How can a helical protein grip the face of a β-sheet that mixes aromatic and aliphatic side chains with polar and charged ones? It has to cover the greasy patches while giving the polar groups partners. The target here is single-stranded DNA-binding protein from Cellulosilyticum, and the binder is a three-helix miniprotein of 78 residues. All structures and effects on binding below come from computational prediction, not from experiment.

Target sequence: MNQVNLMGNVTRDLELKESATHHKYVQFVLAVNPIGSKDRSADFINMVAFGTQAERLSSYVQKGTKLAVSGHLASESYVNKDGAQRTSTNVVIETFELVGKNKSKVKEEAVEA

Starting binder: SSPAARRDLRNLVTNFMNYMGFVDSRAEARAAFREYMADLRRRARAAGVSPEFVREHEDIMQSVFDDEMAELAAREAQ

Computed backbone of the complex, before any changes:
């Protein structure tokens, strides 16, 4: 089983990407705080979404938006040019929801400009 | 095609996206693109994933590669 559930804040405005044949995707970073610790730095988790989920994210999400994400891990290991082994880990988003109060107000502020 | 096979292909594309963020030259980017694309096609054949799904992800990989090649070219011109 490969399933992850995360809640955190988007760190930057999203840039929806599109292939020449109009397939949509997006990469971004979610800041996730450890449970019960306000004085610890956030964990920064790499996120990827494809197709309809990428479109929905682009429509509803801006810097600072709080998300609840469900997805799975994509991971690989490789040896970099210095000979050191590196591992990358990304979350591929399957579903998400907006979390918290004033969701429409946050989105309204982004649109009003 | 199975949901697991489709997920494996999306994971491969996701890993490629991440790797492109760390390449330092156009030659390195091209070598990675060839390897990941060959792996995508190999996995797709082995699992019998629909041609439409494979094409979608080939096109996304091409877009990621093209963007990185442009960024590397701009950096090298400086």
């Amino acid at each position: 089983m490969n399933q992850v559930n995360l809640m955190g804040n988007v760190t930057r405005d999203l840039e929806l990407k599109e292939s020449a044949t109009h397939h949509k995707y997006v990469q971004f970073v979610l800041a996730v705080n450890p449970i019960g610790s306000k004085d610890r730095s956030a964990d920064f988790i790499n996120m990827v979404a494809f197709g309809t989920q990428a479109e929905r994210l682009s429509s509803y999400v801006q810097k600072g938006t709080k998300l609840a994400v469900s997805g799975h891990l994509a991971s690989e290991s490789y040896v970099n040019k210095d000979g050191a082994q590196r591992t990358s880990t990304n979350v591929v988003i399957e579903t998400f929801e907006l979390v918290g109060k004033n969701k429409s107000k946050v989105k309204e502020e982004a649109v009003e400009a | 095609s199975s949901p697991a096979a489709r997920r494996d292909l999306r994971n491969l594309v996701t890993n490629f996206m991440n790797y492109m963020g760390f390449v330092d030259s156009r030659a390195e980017a091209r070598a990675a693109f060839r390897e990941y694309m060959a792996d995508l096609r190999r996995r797709a054949r082995a699992a019998g994933v629909s041609p439409e799904f494979v094409r979608e992800h080939e096109d996304i990989m091409q877009s990621v590669f093209d963007d990185e090649m442009a960024e590397l070219a701009a950096r090298e011109a400086q």

Mutations are always in the binder, and each candidate is compared with the current lead, initially the starting design.

What does Asn18→Phe + Asp67→Glu do? Asn18 in helix 1 hydrogen-bonds to target Ser88, and Asp67 in helix 3 forms a salt bridge with target Lys17.

Result: The modelled interaction gets much weaker. Glu67 keeps the salt bridge, while Phe18 lies against target Asn46 and Asn90 without the hydrogen bond. A nonpolar ring probably suits these polar neighbours poorly.

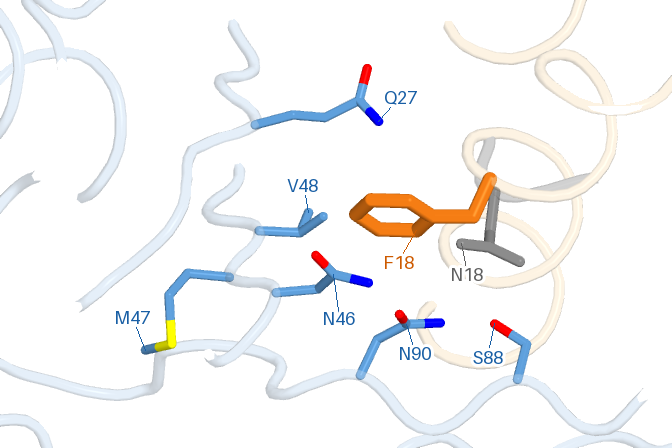
Asn18→Phe near target Asn46, Ser88 and Asn90, with the old side chain gray, the new one orange and target residues blue. Throughout, dashed lines are the polar contacts of just the one model drawn; some don't hold up in repeat predictions, and the text doesn't count them.

How does Glu56→Asp + Ser63→Ala fare? In helix 3, Glu56 rests on target His23, while Ser63 touches target Ser19 and hydrogen-bonds to Tyr25.

Result: A much weaker binder is expected, with no reliable binding pose. A shorter reach toward His23 or the missing hydroxyl could be responsible.

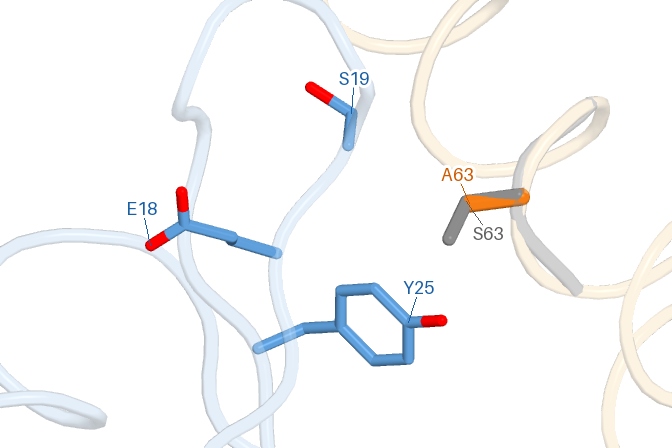
Ser63→Ala beside target Ser19 and Tyr25.

What about Ala4→Pro + Ser63→Ala? Ala4, early in helix 1, makes no lasting target contact; Ser63 again faces target Ser19 and Tyr25.

Result: The pair is predicted to be beneficial and becomes the current lead. Ala63 still fits against both residues, Pro4 stays clear, and binder His57 now meets target Phe50. The hydroxyl seems dispensable, casting suspicion on Asp56 in the previous candidate.

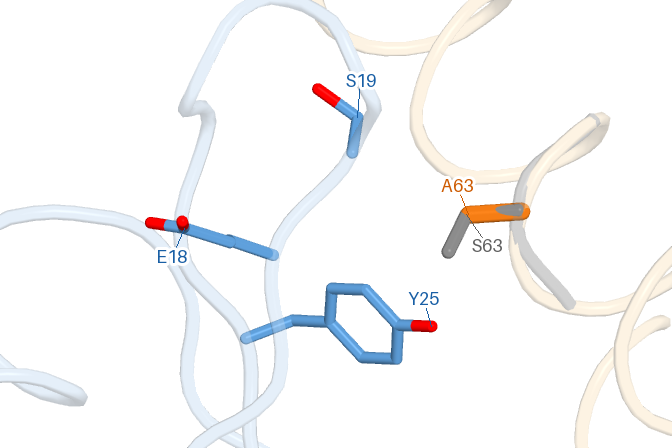
Ser63→Ala with target Glu18, Ser19 and Tyr25.

What follows from Arg10→Ser + Asp59→Lys? Arg10 in helix 1 lies on target Phe50, and Asp59 in helix 3 hydrogen-bonds to target Thr21.

Result: This is predicted to be strongly deleterious, leaving no credible pose. Serine offers little cover for a ring, and lysine cannot accept a hydrogen bond as aspartate does; either may matter.

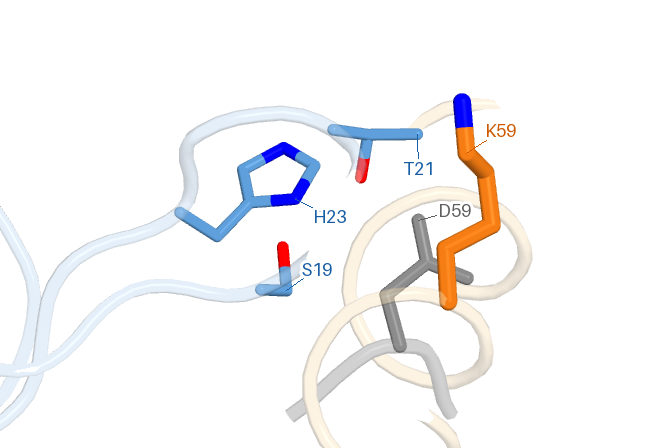
Asp59→Lys laid onto the earlier pose, near target Ser19, Thr21 and His23.

How does the complex respond to Arg7→His + Asn15→Ser? In helix 1, Arg7 touches target His72, bonds to the Asn2 backbone and pairs with Glu94. Asn15 bonds to the target's Ser75 backbone and touches Glu76.

Result: Affinity is expected to fall sharply. His7 replaces the salt bridge with a hydrogen bond, both backbone bonds vanish, and binder Tyr36 loses target Glu76. The shorter side chains probably cannot reach the backbone.

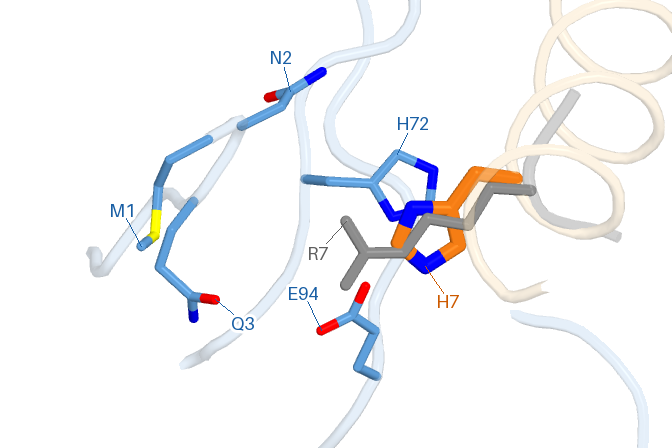
Arg7→His near target Asn2, His72 and Glu94.

What is the effect of Tyr19→Ala + Ile60→Leu? Tyr19 in helix 1 meets target Tyr78, and Ile60 in helix 3 sits among target His23, Tyr25 and Phe50.

Result: The modelled interaction weakens greatly, and no pose is trustworthy. Removing an aromatic contact and moving a branch point within a ring cluster are both plausible causes.

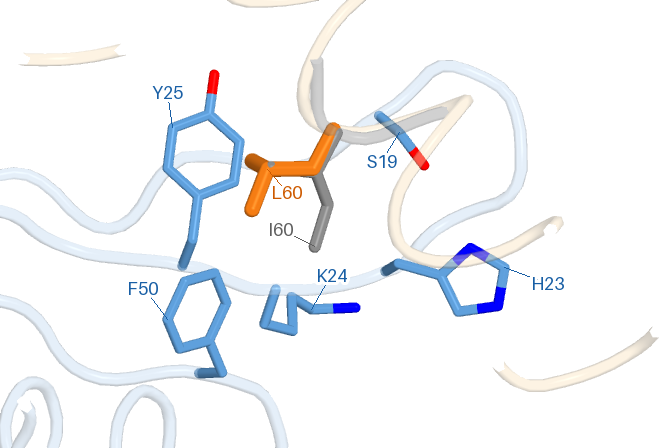
Ile60→Leu laid onto the earlier pose, among target His23, Tyr25 and Phe50.

And Tyr19→Phe + Glu68→Arg? Tyr19 contacts target Tyr78, whereas Glu68 in helix 3 has no regular target partner.

Result: This candidate is expected to be a weaker binder. Phe19 retains Tyr78 and Arg68 finds no partner, so the contacts do not explain the decline.

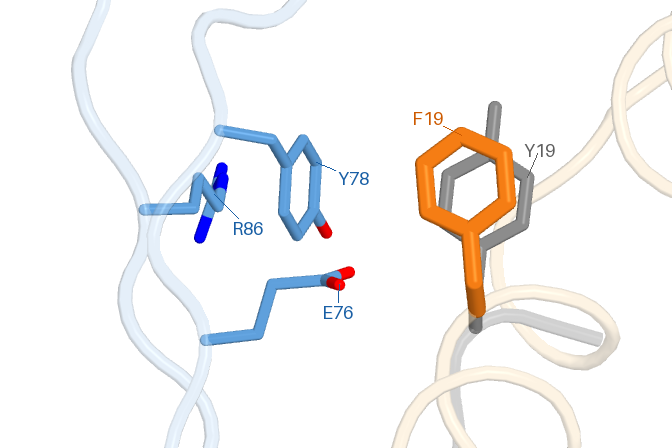
Tyr19→Phe near target Glu76, Tyr78 and Arg86.

What happens with Tyr19→Phe + His57→Met? Tyr19 lies against target Tyr78, and His57 in helix 3 against target Phe50.

Result: The combination is expected to enhance affinity and becomes the current lead. Phe19 keeps its contact, Met57 only grazes Phe50, and binder Asp59 gains target His23. Since Phe19 appears in both candidates, the difference points to Met57 helping, Arg68 hurting, or both.

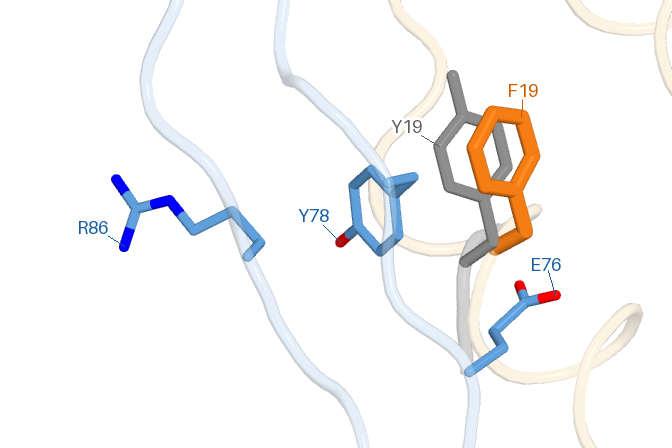
Tyr19→Phe beside target Tyr78, with Glu76 and Arg86 nearby.

How does Asn11→Asp + Thr14→Ala compare? In helix 1, Asn11 hydrogen-bonds to target His72 and touches Ala74, while Thr14 nestles among target Val48, Ala74, Asn90 and Val92.

Result: The modelled interaction gets weaker. Asp11 preserves its contacts, but Ala14 reaches only Val48, and several polar links elsewhere disappear. Alanine probably leaves this hollow underfilled.

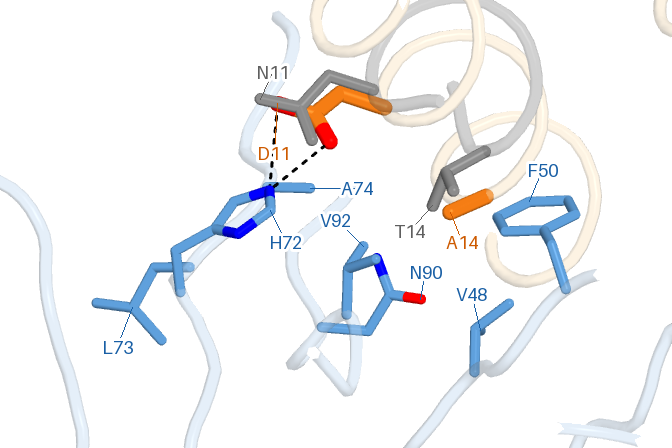
Thr14→Ala + Asn11→Asp facing target Val48, His72, Ala74, Asn90 and Val92.

What does Asp59→Gly + Ile60→Leu bring? Asp59 now hydrogen-bonds to target Thr21 and His23, and Ile60 contacts target His23, Tyr25 and Phe50.

Result: It is predicted to be highly deleterious, with no dependable pose. Glycine removes a hydrogen-bonding side chain and may loosen the helix. Leu60 is again suspect, though never tested alone.

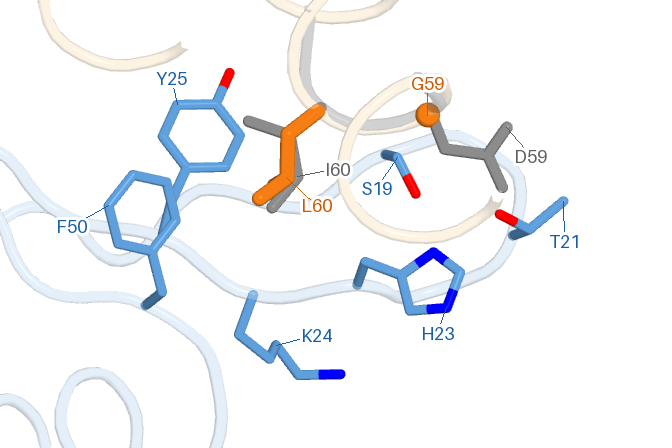
Ile60→Leu + Asp59→Gly laid onto the earlier pose, near target Thr21, His23, Tyr25 and Phe50.

What if the mutations are Ile60→Val + Val64→Ile? Both helix 3 residues touch target Tyr25, and Ile60 also reaches His23 and Phe50.

Result: A large drop in affinity is expected. Ile64 keeps Tyr25, but Val60 loses His23; binder Met17 also loses target Phe50, and binder Ala63 loses Tyr25. Shifting bulk one turn along the helix apparently upsets the fit.

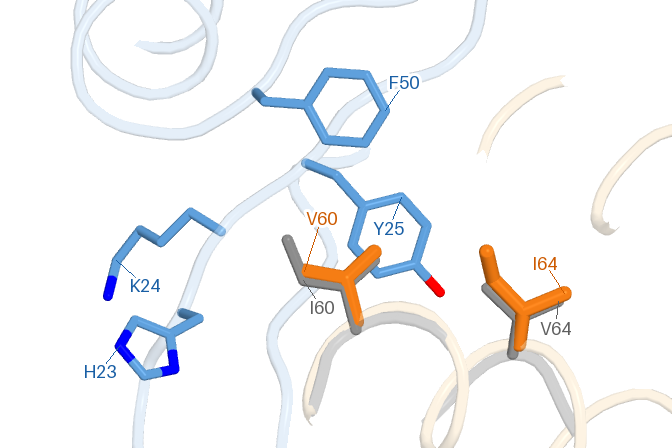
Ile60→Val + Val64→Ile against target His23, Tyr25 and Phe50.

How does Met17→Ile + Phe22→Ser turn out? In helix 1, Met17 spans target Tyr25, Gln27, Val48 and Phe50, while Phe22 brushes target Tyr78.

Result: The modelled interaction becomes far weaker. Ile17 keeps the same partners, but Ser22 has none, binder Phe19 leaves Tyr78, and binder Asp24 loses its salt bridge with target Lys81. Phe22 may brace this end of the interface, although branching at 17 could also shift the helix.

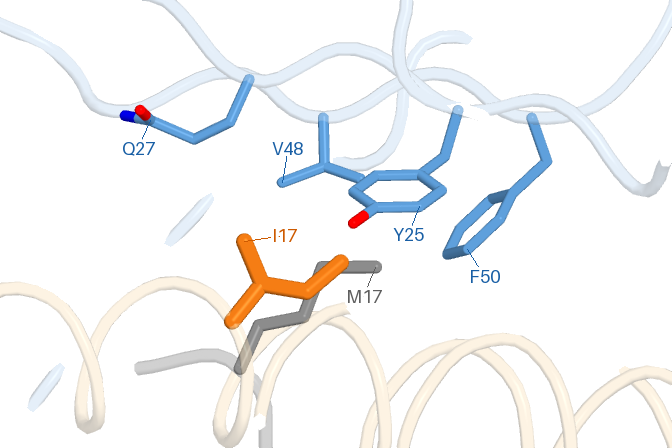
Met17→Ile among target Tyr25, Gln27, Val48 and Phe50.

What comes of Arg10→Glu + Glu56→Phe? Arg10 rests on target Phe50 and Glu56 on target His23.

Result: The pair is predicted to be neutral, so the current lead stands. Both contacts survive; Glu10 adds target Val92, and Phe56 adds Phe50 and Gly51. The original charges appear nonessential in this combination, though a gain could mask a loss.

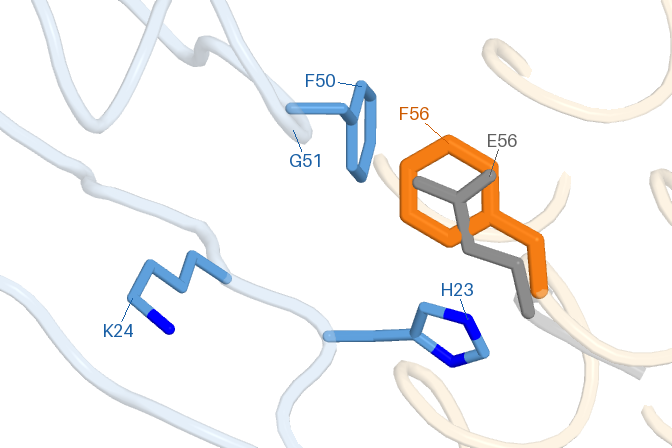
Glu56→Phe near target His23, Phe50 and Gly51.

How about Arg10→Phe + Glu56→Ile, at the same positions facing target Phe50 and His23?

Result: This is expected to reduce affinity. Each replacement keeps its partner, but binder Asp59 stops resting against His23. Greater hydrophobicity alone seems insufficient here.

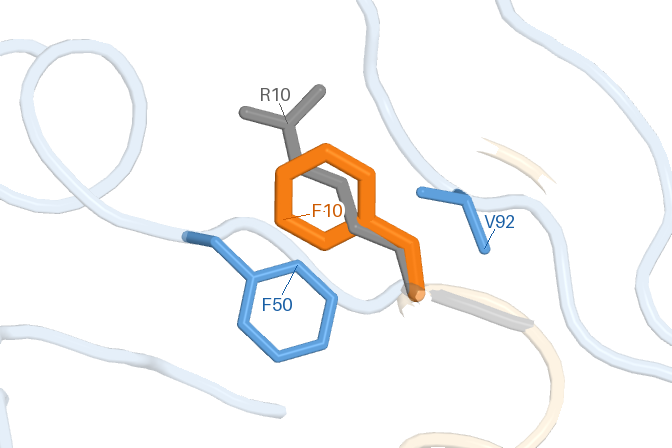
Arg10→Phe near target Phe50 and Val92.

What does Arg7→Tyr + Ala63→Ser change? Arg7 engages target Asn2, His72 and Glu94, and Ala63 touches target Ser19 and Tyr25.

Result: A far weaker binder is expected, without a convincing pose. Ser63 was compatible with the starting complex, so the likelier cause is losing arginine's charge and reach.

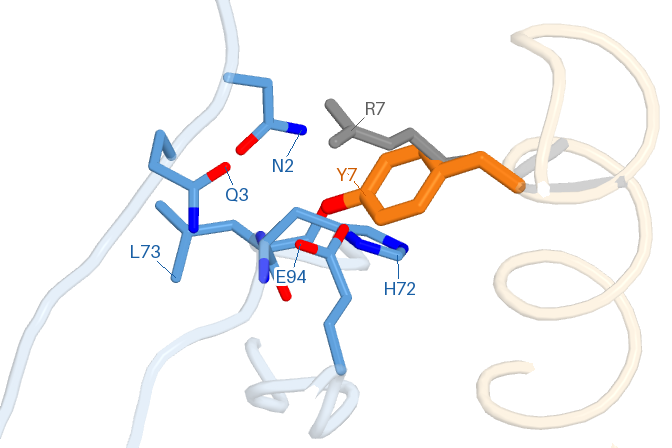
Arg7→Tyr laid onto the earlier pose, near target Asn2, His72 and Glu94.

Where does Glu56→Gln + Asp59→His lead? Glu56 touches target His23, and Asp59 bonds to target Thr21 and His23.

Result: The prediction is strongly deleterious, with no well-defined pose. Every replacement of Asp59 has coincided with this outcome, suggesting that the target loop favors a small carboxylate, though each came with another mutation.

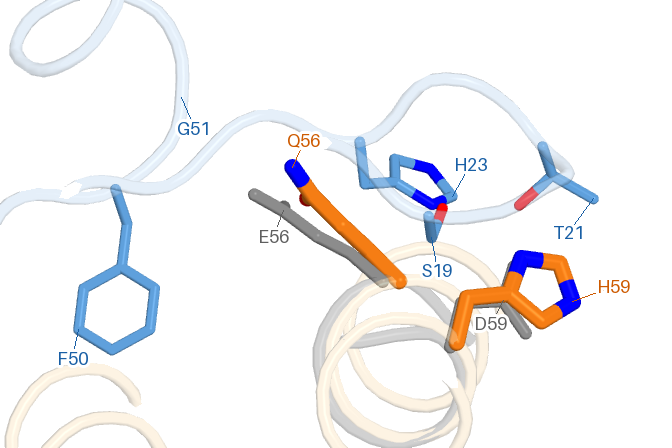
Asp59→His + Glu56→Gln laid onto the earlier pose, near target Thr21, His23 and Phe50.

What is the consequence of Glu56→Ser + Asp67→Trp? Glu56 contacts target His23, while Asp67 now only skims target Lys17 and Tyr25.

Result: The modelled interaction gets much weaker and its pose is uncertain. Serine may be too short for His23, or tryptophan too bulky beside Lys17.

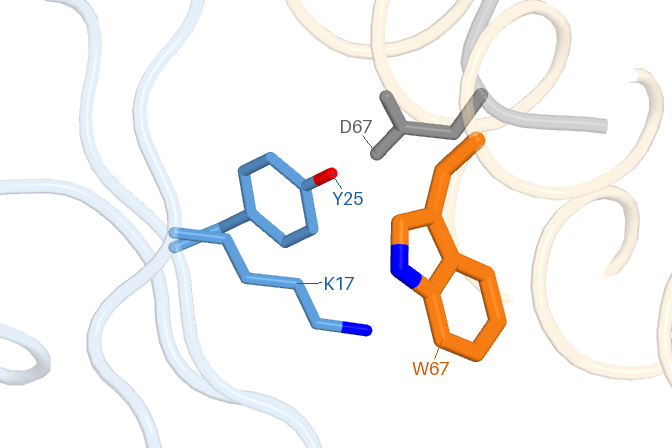
Asp67→Trp near target Lys17 and Tyr25.

How does Asn11→Asp + Leu12→His perform? Asn11 bonds to target His72 and touches Ala74; its helix 1 neighbour Leu12 has no persistent target contact.

Result: This is expected to be a stronger binder and becomes the current lead. Asp11 keeps both partners, His12 has none, and binder Asp59 loses target His23, so the contacts leave the gain unexplained. It does suggest that Ala14 was the liability when Asp11 appeared earlier.

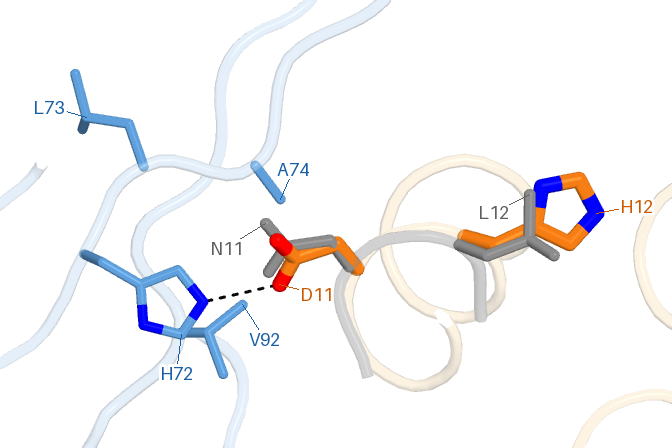
Asn11→Asp + Leu12→His near target His72 and Ala74.

The best design overall carries Ala4→Pro + Asn11→Asp + Leu12→His + Tyr19→Phe + His57→Met + Ser63→Ala. It is expected to be a much stronger binder than the start, and its modelled interface is confident.

Final binder: SSPPARRDLRDHVTNFMNFMGFVDSRAEARAAFREYMADLRRRARAAGVSPEFVREMEDIMQAVFDDEMAELAAREAQ

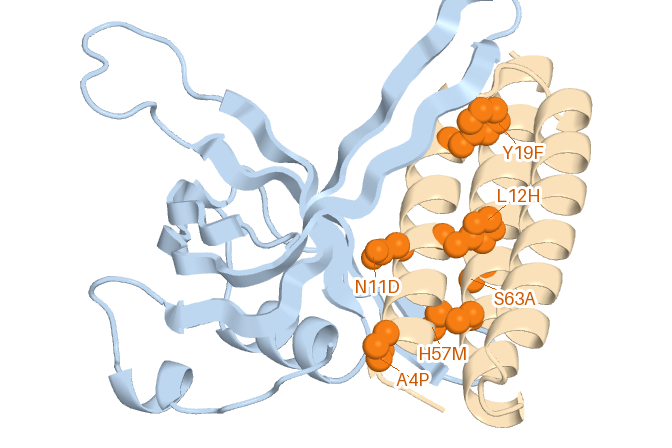
The whole final complex, with the target pale blue, the binder pale orange and side chains that differ from the start as orange spheres.

What does this target want? Paired mutations make individual credit tentative, but the predictions favor a closely fitted, largely nonpolar centre. Binder Thr14 fills the hollow by target Val48 and Val92, Met17 and Ile60 cover target Tyr25 and Phe50, and Ala63 and Val64 complete the packing on Tyr25. An aromatic ring at binder position 19 meets target Tyr78.

Around that centre, they favor polar side chains of the proper length: binder Arg7 for target Glu94 and the Asn2 backbone, Asp11 for His72, Asn15 for the Ser75 backbone, Asn18 for Ser88, Asp59 for Thr21 and Asp67 for Lys17. Binder Asp24 and Glu28 also pair with target Lys81. Positions 10 and 56 allow some variation, though short replacements accompany large predicted losses. The predictions argue against replacing Arg7 or Asp59, shrinking Thr14, reshaping Ile60, or putting bulky rings at 18 and 67.